Shaping a nanobody against a DUF493 domain protein

A leucine at the very end of the target's chain marks this site, closing a hydrophobic tail that lies between a helical patch and a pair of strands. The target is a DUF493 domain-containing protein from Cytophagales, and the binder is a nanobody. All structures and binding effects here are computed estimates that still need testing at the bench.

Target: MGTEEFYASLRQKLEETNQYPVMYMFKFIVPTLTNKAAEVTALFGKDANITSRQSSNGKFTSITVRLVMLSSDEIIEKYQQVGKIEGVIML

Starting nanobody: QVQLVESGGGLVQPGGSLRLSCAASGFDFTRMAPNWYRQVPGQGLEWVTSIGPFGFASYADSVKGRFTVSRDNPKSTVSLQMNSLKPEDTGVYYCMAIDVDDFDQLHWGQGTQVTVSS

Predicted complex (target, then binder):
Amino acid sequence: MGTEEFYASLRQKLEETNQYPVMYMFKFIVPTLTNKAAEVTALFGKDANITSRQSSNGKFTSITVRLVMLSSDEIIEKYQQVGKIEGVIML
Amino acid sequence: QVQLVESGGGLVQPGGSLRLSCAASGFDFTRMAPNWYRQVPGQGLEWVTSIGPFGFASYADSVKGRFTVSRDNPKSTVSLQMNSLKPEDTGVYYCMAIDVDDFDQLHWGQGTQVTVSS
């Protein structure tokens, strides 16, 4: 499934399963020591609730972002922005 | 017991295509985030791509537009379609999977050789 086809399918599912505005939860995993957590959090505004947790060996950081999203397009734009960050795993 | 087995490597001319596959067993594949890494001769491991449990893919800048990662949950496989291959893509490609709920646990395959040469 190509990237455009994946996001078209995701948009449909987001429209079917949510009413907007919605409290949406993003979850990501990034390498700890490459400043990637800061890159992720910089893509979200002051209204986002951001929490993080390191793996027990300290090599990876899990980031949870809770934010009210106004549309499926906004959610998709965030995934596309975060997806440019090297080493990111989008959950 | 978790196992990852890569296949599909080989010798190909520049501009050609290969499709790598990684078969997973011994684990609930739906909780895995597979990754592809490559080791270029004389260099360390380079991250190539990740695909999350729900299908979100991310790519290194050097492979964007040329490589496509996909997953097939019923078959417990992840695939990497590599198009427009360059000599710089030569290396050993490793499948790595991380459990998204226990992300200290990394599982690695044995690797498959990709050689791009005229």

Numbering is sequential along each chain, without antibody conventions. At the start, the nanobody's CDR2 loop meets the target's helices and tail, including that terminal Leu91, while CDR3 lies across the strands around target Phe60. Every swap is in the nanobody, and each trial is compared with the template, the best design so far.

Trial 1. Following Phe103Leu and Leu106Glu in CDR3, the complex shows improved predicted binding. Leu103 keeps target Ile29 and Phe60 but gives up the ring's wider reach along the strands. Position 106 trades a hydrophobic contact with target Phe60 for a salt bridge to target Lys59. That charge pairing may contribute, though neither swap is tested alone. Both enter the template.

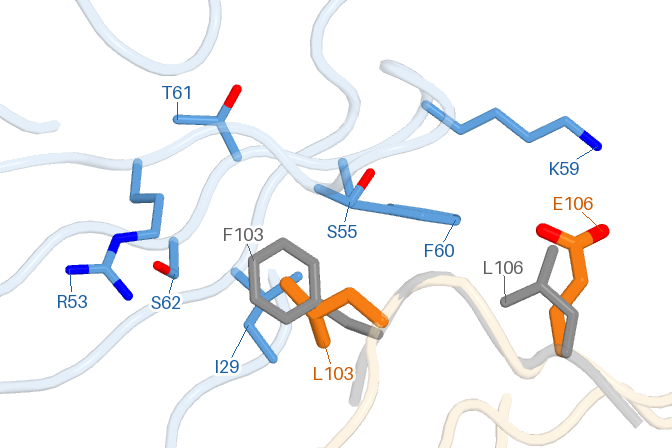
Phe103Leu and Leu106Glu near target Ile29, Lys59 and Phe60, with old side chains gray, new ones orange and target residues blue. Dashes in these pictures mark polar contacts in a single prediction; the text goes by what most predictions agree on, which may be fewer bonds.

Trial 2. For the Gly52Gln, Leu103Arg variant, the interface is predicted to bind far worse, and no reliable pose emerges. In the template, Gly52 of CDR2 skims target Ile89 and Met90, and Leu103 rests on hydrophobic side chains. Crowding at the first position or charge at the second could be responsible.

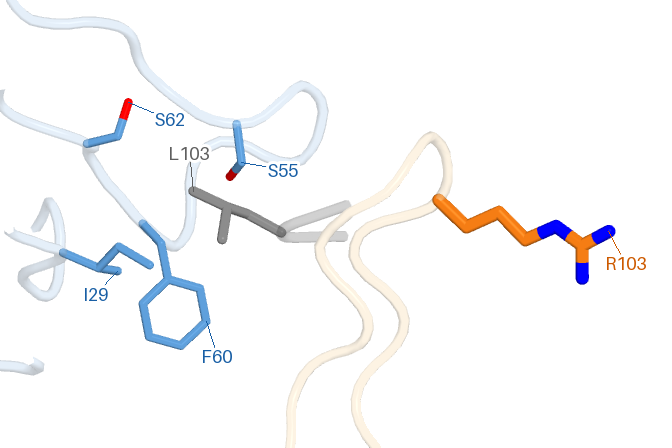
Leu103Arg, laid onto the template's pose, near target Ile29 and Phe60.

Trial 3. All told, the Tyr59His, Leu103Tyr, Leu106-position swap Glu106Gly variant is expected to bind more weakly. Tyr103 adds a hydrogen bond to target Ser62, and His59 stays peripheral. However, Gly106 cannot pair with target Lys59, and binder Asp104 loses a hydrogen bond to target Asn57. These losses may outweigh the gain.

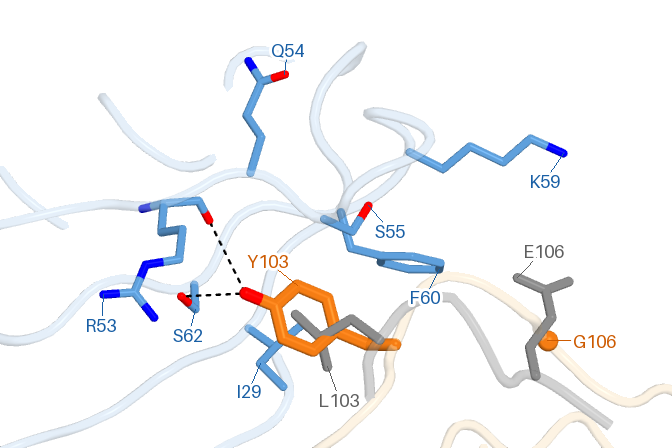
Leu103Tyr and Glu106Gly near target Ile29, Lys59, Phe60 and Ser62.

Trial 4. Met32Phe, Phe54Glu and Asp102Asn, one in each CDR, seem to help predicted binding. Positions 32 and 102 have no lasting hold on the target before or after, and position 54 only brushes target Phe6 and Leu91 either way. The contacts do not explain the gain. All three join the template.

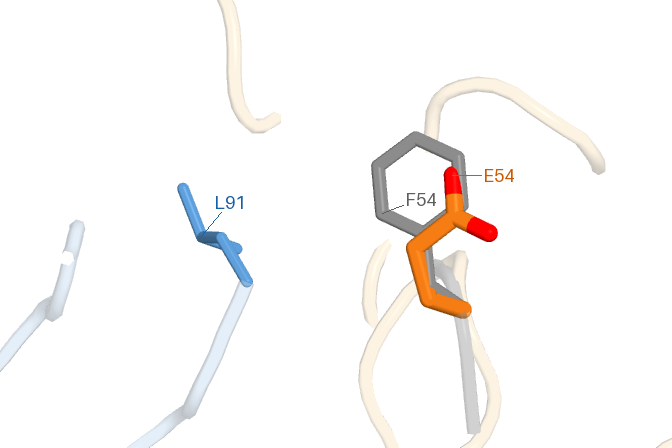
Phe54Glu beside target Leu91.

Trial 5. Gly55Lys, Phe56Arg and Leu103Phe are expected to weaken binding. In CDR2, Phe56 nestles among target Phe6, Tyr7, Leu10, Tyr79, Met90 and Leu91. Arg56 hydrogen-bonds to the Leu91 backbone but lets go of Tyr7 and Leu10, probably a poor trade in so hydrophobic a pocket. Lys55 stays marginal, and Phe103 regains its broad footprint while binder Asp104 loses side-chain contact with target Asn57.

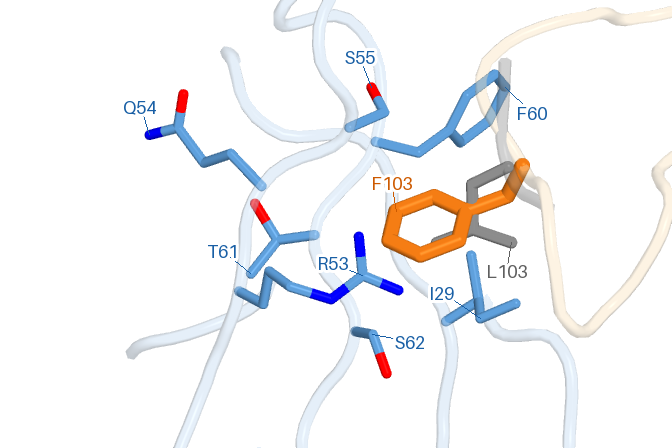
Leu103Phe against target Ile29, Arg53, Phe60 and Ser62.

Trial 6. Following Asp28Ile and Ser58Asn, predicted binding is essentially unchanged. Position 28 in CDR1 stays off the interface. Asn58 in CDR2 keeps the serine's hydrogen bond to the backbone of target Val88, adds one to the Ile85 backbone and touches Gly83. A small polar residue appears sufficient here, and the template stands.

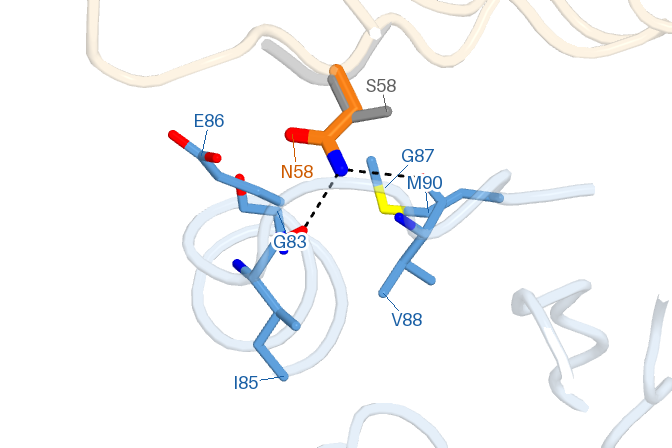
Ser58Asn beside target Gly83, Ile85 and Val88.

Trial 7. With Ser58Arg, Tyr59Gly and Glu106Asp, the modelled interface binds far worse. Arg58 hydrogen-bonds to the backbone of target Gly83, Ile85 and Val88, and Asp106 keeps the salt bridge, so the contacts give no clear cause. Gly59 loses only a glancing touch, though removing a tyrosine might loosen the nanobody's own structure.

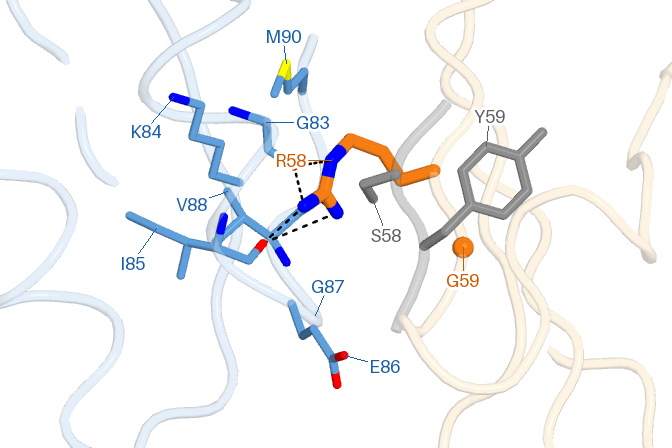
Ser58Arg and Tyr59Gly near target Gly83, Ile85, Val88 and Met90.

Trial 8. The Gly52Ala, Asp101Glu variant is predicted to bind the target more weakly. Position 101 makes no stable contact in either form. Ala52 grazes target Ile89, Met90 and Leu91, while neighbouring binder Pro53 loses its hold on Leu91. Even a methyl group may be enough to nudge CDR2 off the tail.

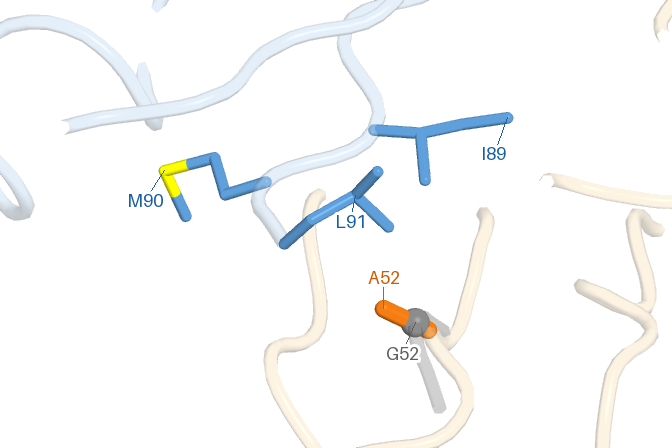
Gly52Ala beside target Ile89, Met90 and Leu91.

Trial 9. Asn35Glu, Pro53Ala and Phe56Lys appear to hurt predicted binding badly, leaving no trustworthy docking. The swaps put an acid near target Ile89, remove the proline that leans on target Leu91, and replace the pocket's aromatic ring with a charged chain. Any of these could disrupt this hydrophobic face.

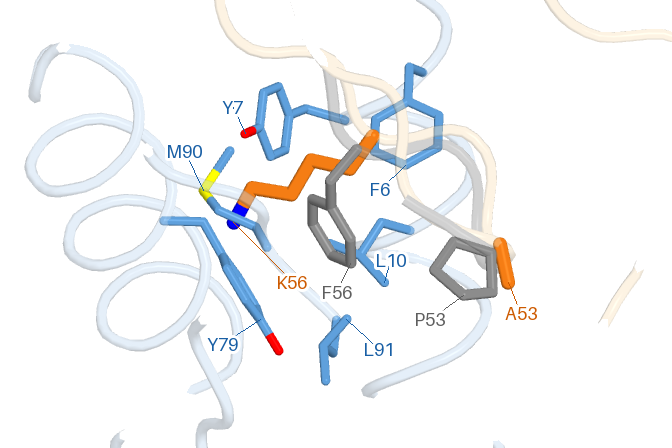
Phe56Lys and Pro53Ala, laid onto the template's pose, near target Phe6, Tyr79, Met90 and Leu91.

Trial 10. Phe56Val, Leu103Asn and Asp104Ser are expected to weaken binding severely, and the complex cannot be placed with confidence. Valine is probably too short for the pocket, and asparagine too polar for target Ile29 and Phe60. Also gone is the carboxylate of Asp104, the residue that hydrogen-bonds to target Ser56 and Asn57.

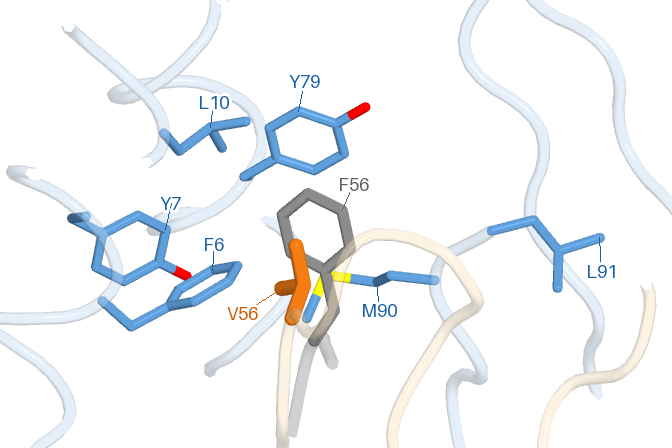
Phe56Val amid target Phe6, Tyr7, Leu10, Tyr79 and Met90.

Trial 11. Following Phe56Tyr, Ile98Leu and Leu103Gln, the complex shows greatly impaired predicted binding. Tyr56 retains only target Phe6 and Met90, suggesting that the pocket has no place for a hydroxyl, and binder Ser58 loses its backbone partner, target Val88. In CDR3, Leu98 still meets target Phe60, and Gln103 keeps its neighbours while hydrogen-bonding to target Arg53.

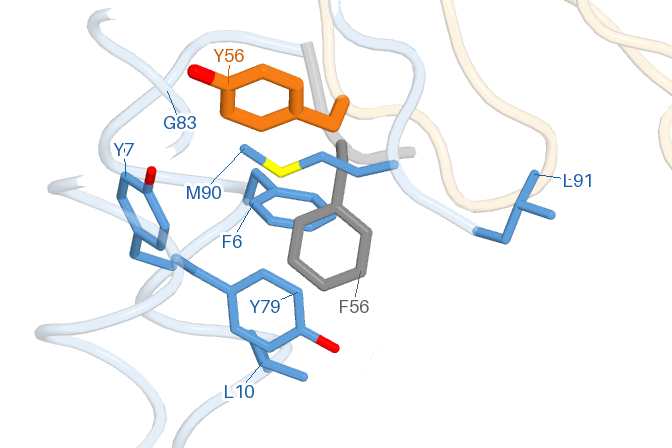
Phe56Tyr amid target Phe6, Tyr7, Leu10, Tyr79 and Met90.

Trial 12. For the Pro53Arg, Phe56Arg, Ile98Phe variant, computed binding is far worse. Binder Arg53 scarcely reaches target Leu91, and Arg56 again misses target Tyr7 and Leu10. Phe98 spreads onto target Ile29 and Ile89, but binder Leu103 loses Ile29 and Phe60, as though the larger ring displaces it.

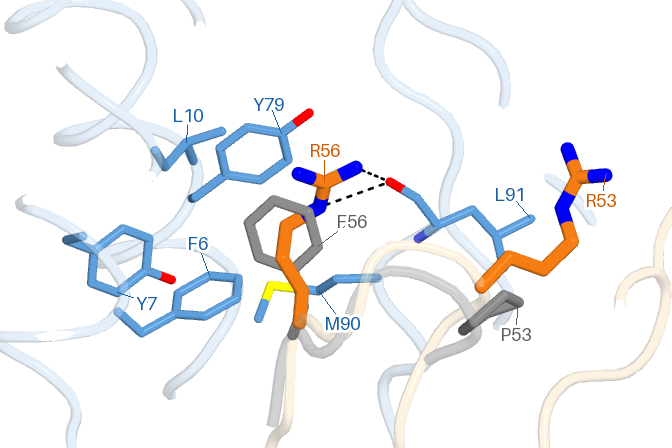
Phe56Arg and Pro53Arg near target Phe6, Tyr7, Leu10 and Leu91.

Trial 13. Overall, the Pro53Val, Glu54Leu, Ser58Arg variant is predicted to bind far more weakly. The pose shifts: Leu54 takes up target Leu91 while Val53 and binder Phe56 lose it, and binder Ala33 leaves target Ile89. Arg58 repeats its backbone hydrogen bonds, which apparently cannot make up for the disturbed fit along the tail.

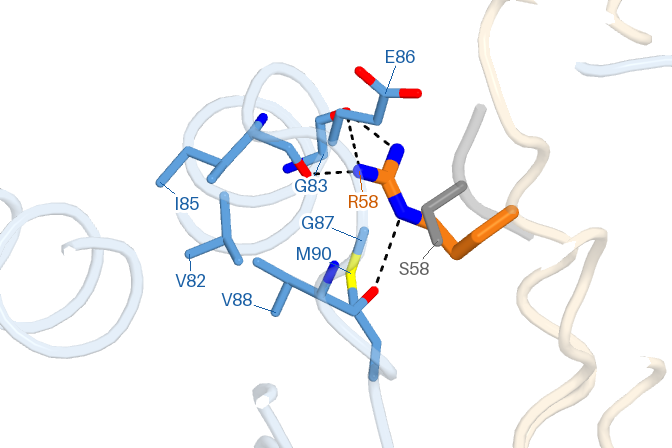
Ser58Arg beside target Gly83, Ile85, Val88 and Met90.

Trial 14. Ala57Thr, Ile98Leu and Asp99Asn seem to help binding in the prediction. Thr57 lightly touches target Thr3 and Met90, Leu98 keeps target Phe60, and position 99 stays clear of the target. Nearby, binder Ser50 gains a hydrogen bond to the target Val88 backbone and binder Ser58 settles against target Gly83, so CDR2 may be seated better. No single swap can take the credit, and all three enter the template.

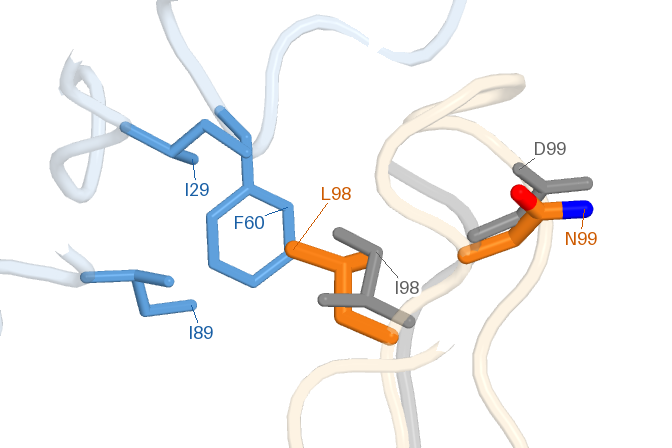
Ile98Leu and Asp99Asn near target Ile29, Phe60 and Ile89.

Trial 15. Leu98Tyr, Val100Ser and Glu106Gln are expected to weaken binding sharply, with no dependable pose. Tyrosine adds bulk beside target Phe60, serine replaces a hydrophobic link between target Ile29 and Leu91, and glutamine cannot form the salt bridge with target Lys59. Their separate shares are unknown.

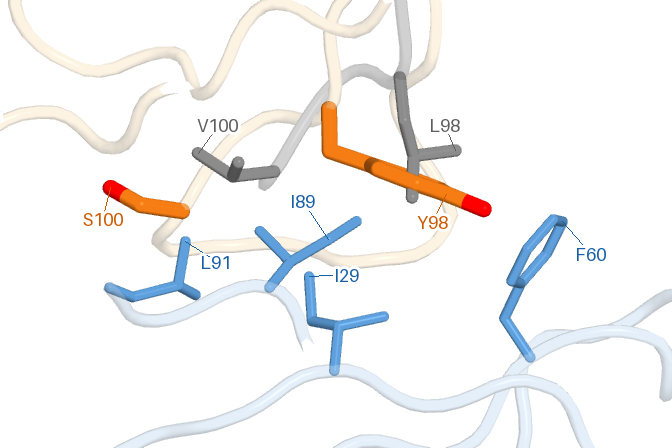
Leu98Tyr and Val100Ser near target Ile29, Phe60, Ile89 and Leu91.

Trial 16. Following Glu54Tyr and Phe56Trp, modelled binding is much impaired. Trp56 reaches most of the pocket but loses target Leu91, which Tyr54 now touches. Binder Ser50 and Ser58 both lose their hydrogen bonds to target Val88, although Ser58 finds the Gly87 backbone. The added bulk may lever CDR2 out of register.

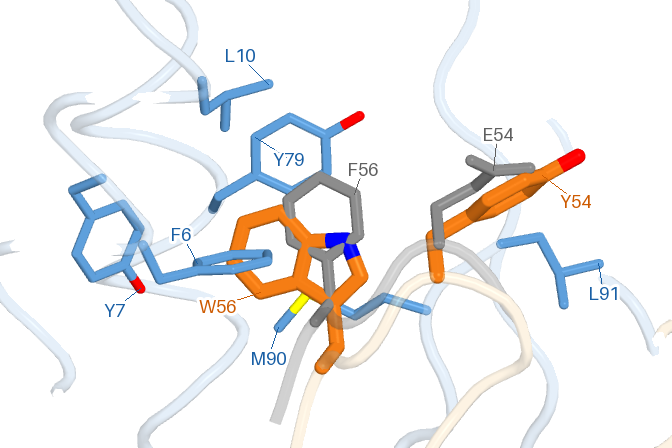
Phe56Trp and Glu54Tyr near target Phe6, Tyr79, Met90 and Leu91.

Trial 17. For the Leu98Pro, Leu103Val, Glu106Asp variant, the interface is predicted to bind far worse. Pro98 keeps target Phe60, Asp106 keeps target Lys59, and Val103 loses only target Ser62. Such small contact changes hardly explain the drop, though proline might distort the base of CDR3.

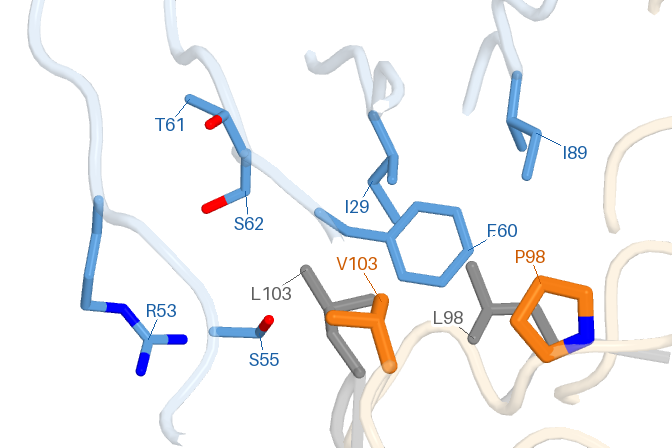
Leu103Val and Leu98Pro near target Ile29, Phe60 and Ser62.

The best design is the template from trial 14, carrying Met32Phe, Phe54Glu, Ala57Thr, Ile98Leu, Asp99Asn, Asp102Asn, Phe103Leu and Leu106Glu. It is predicted to bind far better than the start, with a confidently modelled interface.

Final nanobody: QVQLVESGGGLVQPGGSLRLSCAASGFDFTRFAPNWYRQVPGQGLEWVTSIGPEGFTSYADSVKGRFTVSRDNPKSTVSLQMNSLKPEDTGVYYCMALNVDNLDQEHWGQGTQVTVSS

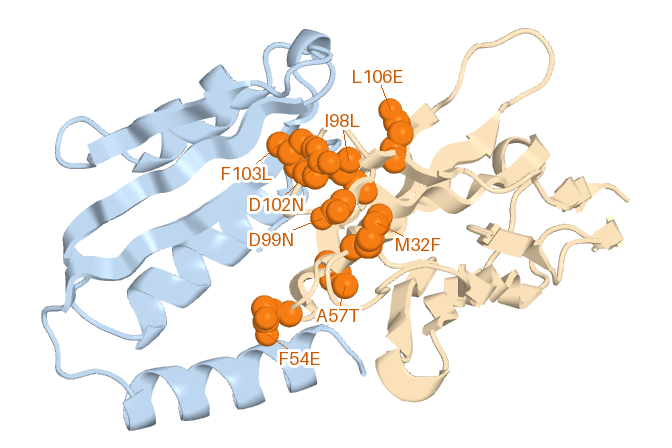
The whole final complex, with the target pale blue, the nanobody pale orange and side chains that differ from the start as orange spheres.

On the helical side, the predictions favor phenylalanine at binder position 56, filling the pocket of target Phe6, Tyr7, Leu10, Tyr79, Met90 and Leu91. Every variant replacing it fares worse, though always with other swaps alongside. Along the target's tail, they favor binder Gly52 and Pro53 close to Leu91, Ala33 against Ile89, Trp47 against Glu86 and Gly87, and small polar side chains at 50 and 58 bonding to the Val88 backbone.

Across the strands, they favor medium aliphatic residues at binder positions 98, 100 and 103 around target Ile29 and Phe60. At the rim, they favor binder Asp104 against target Ser56 and Asn57, and binder Glu106 paired with target Lys59. On the nanobody, the predictions argue against a side chain at 52, loss of Pro53, arginine at 58, aromatics or proline at 98, and charged or polar groups at 56 and 103. Extra contacts seem to be worth little when they unsettle the ones already in place.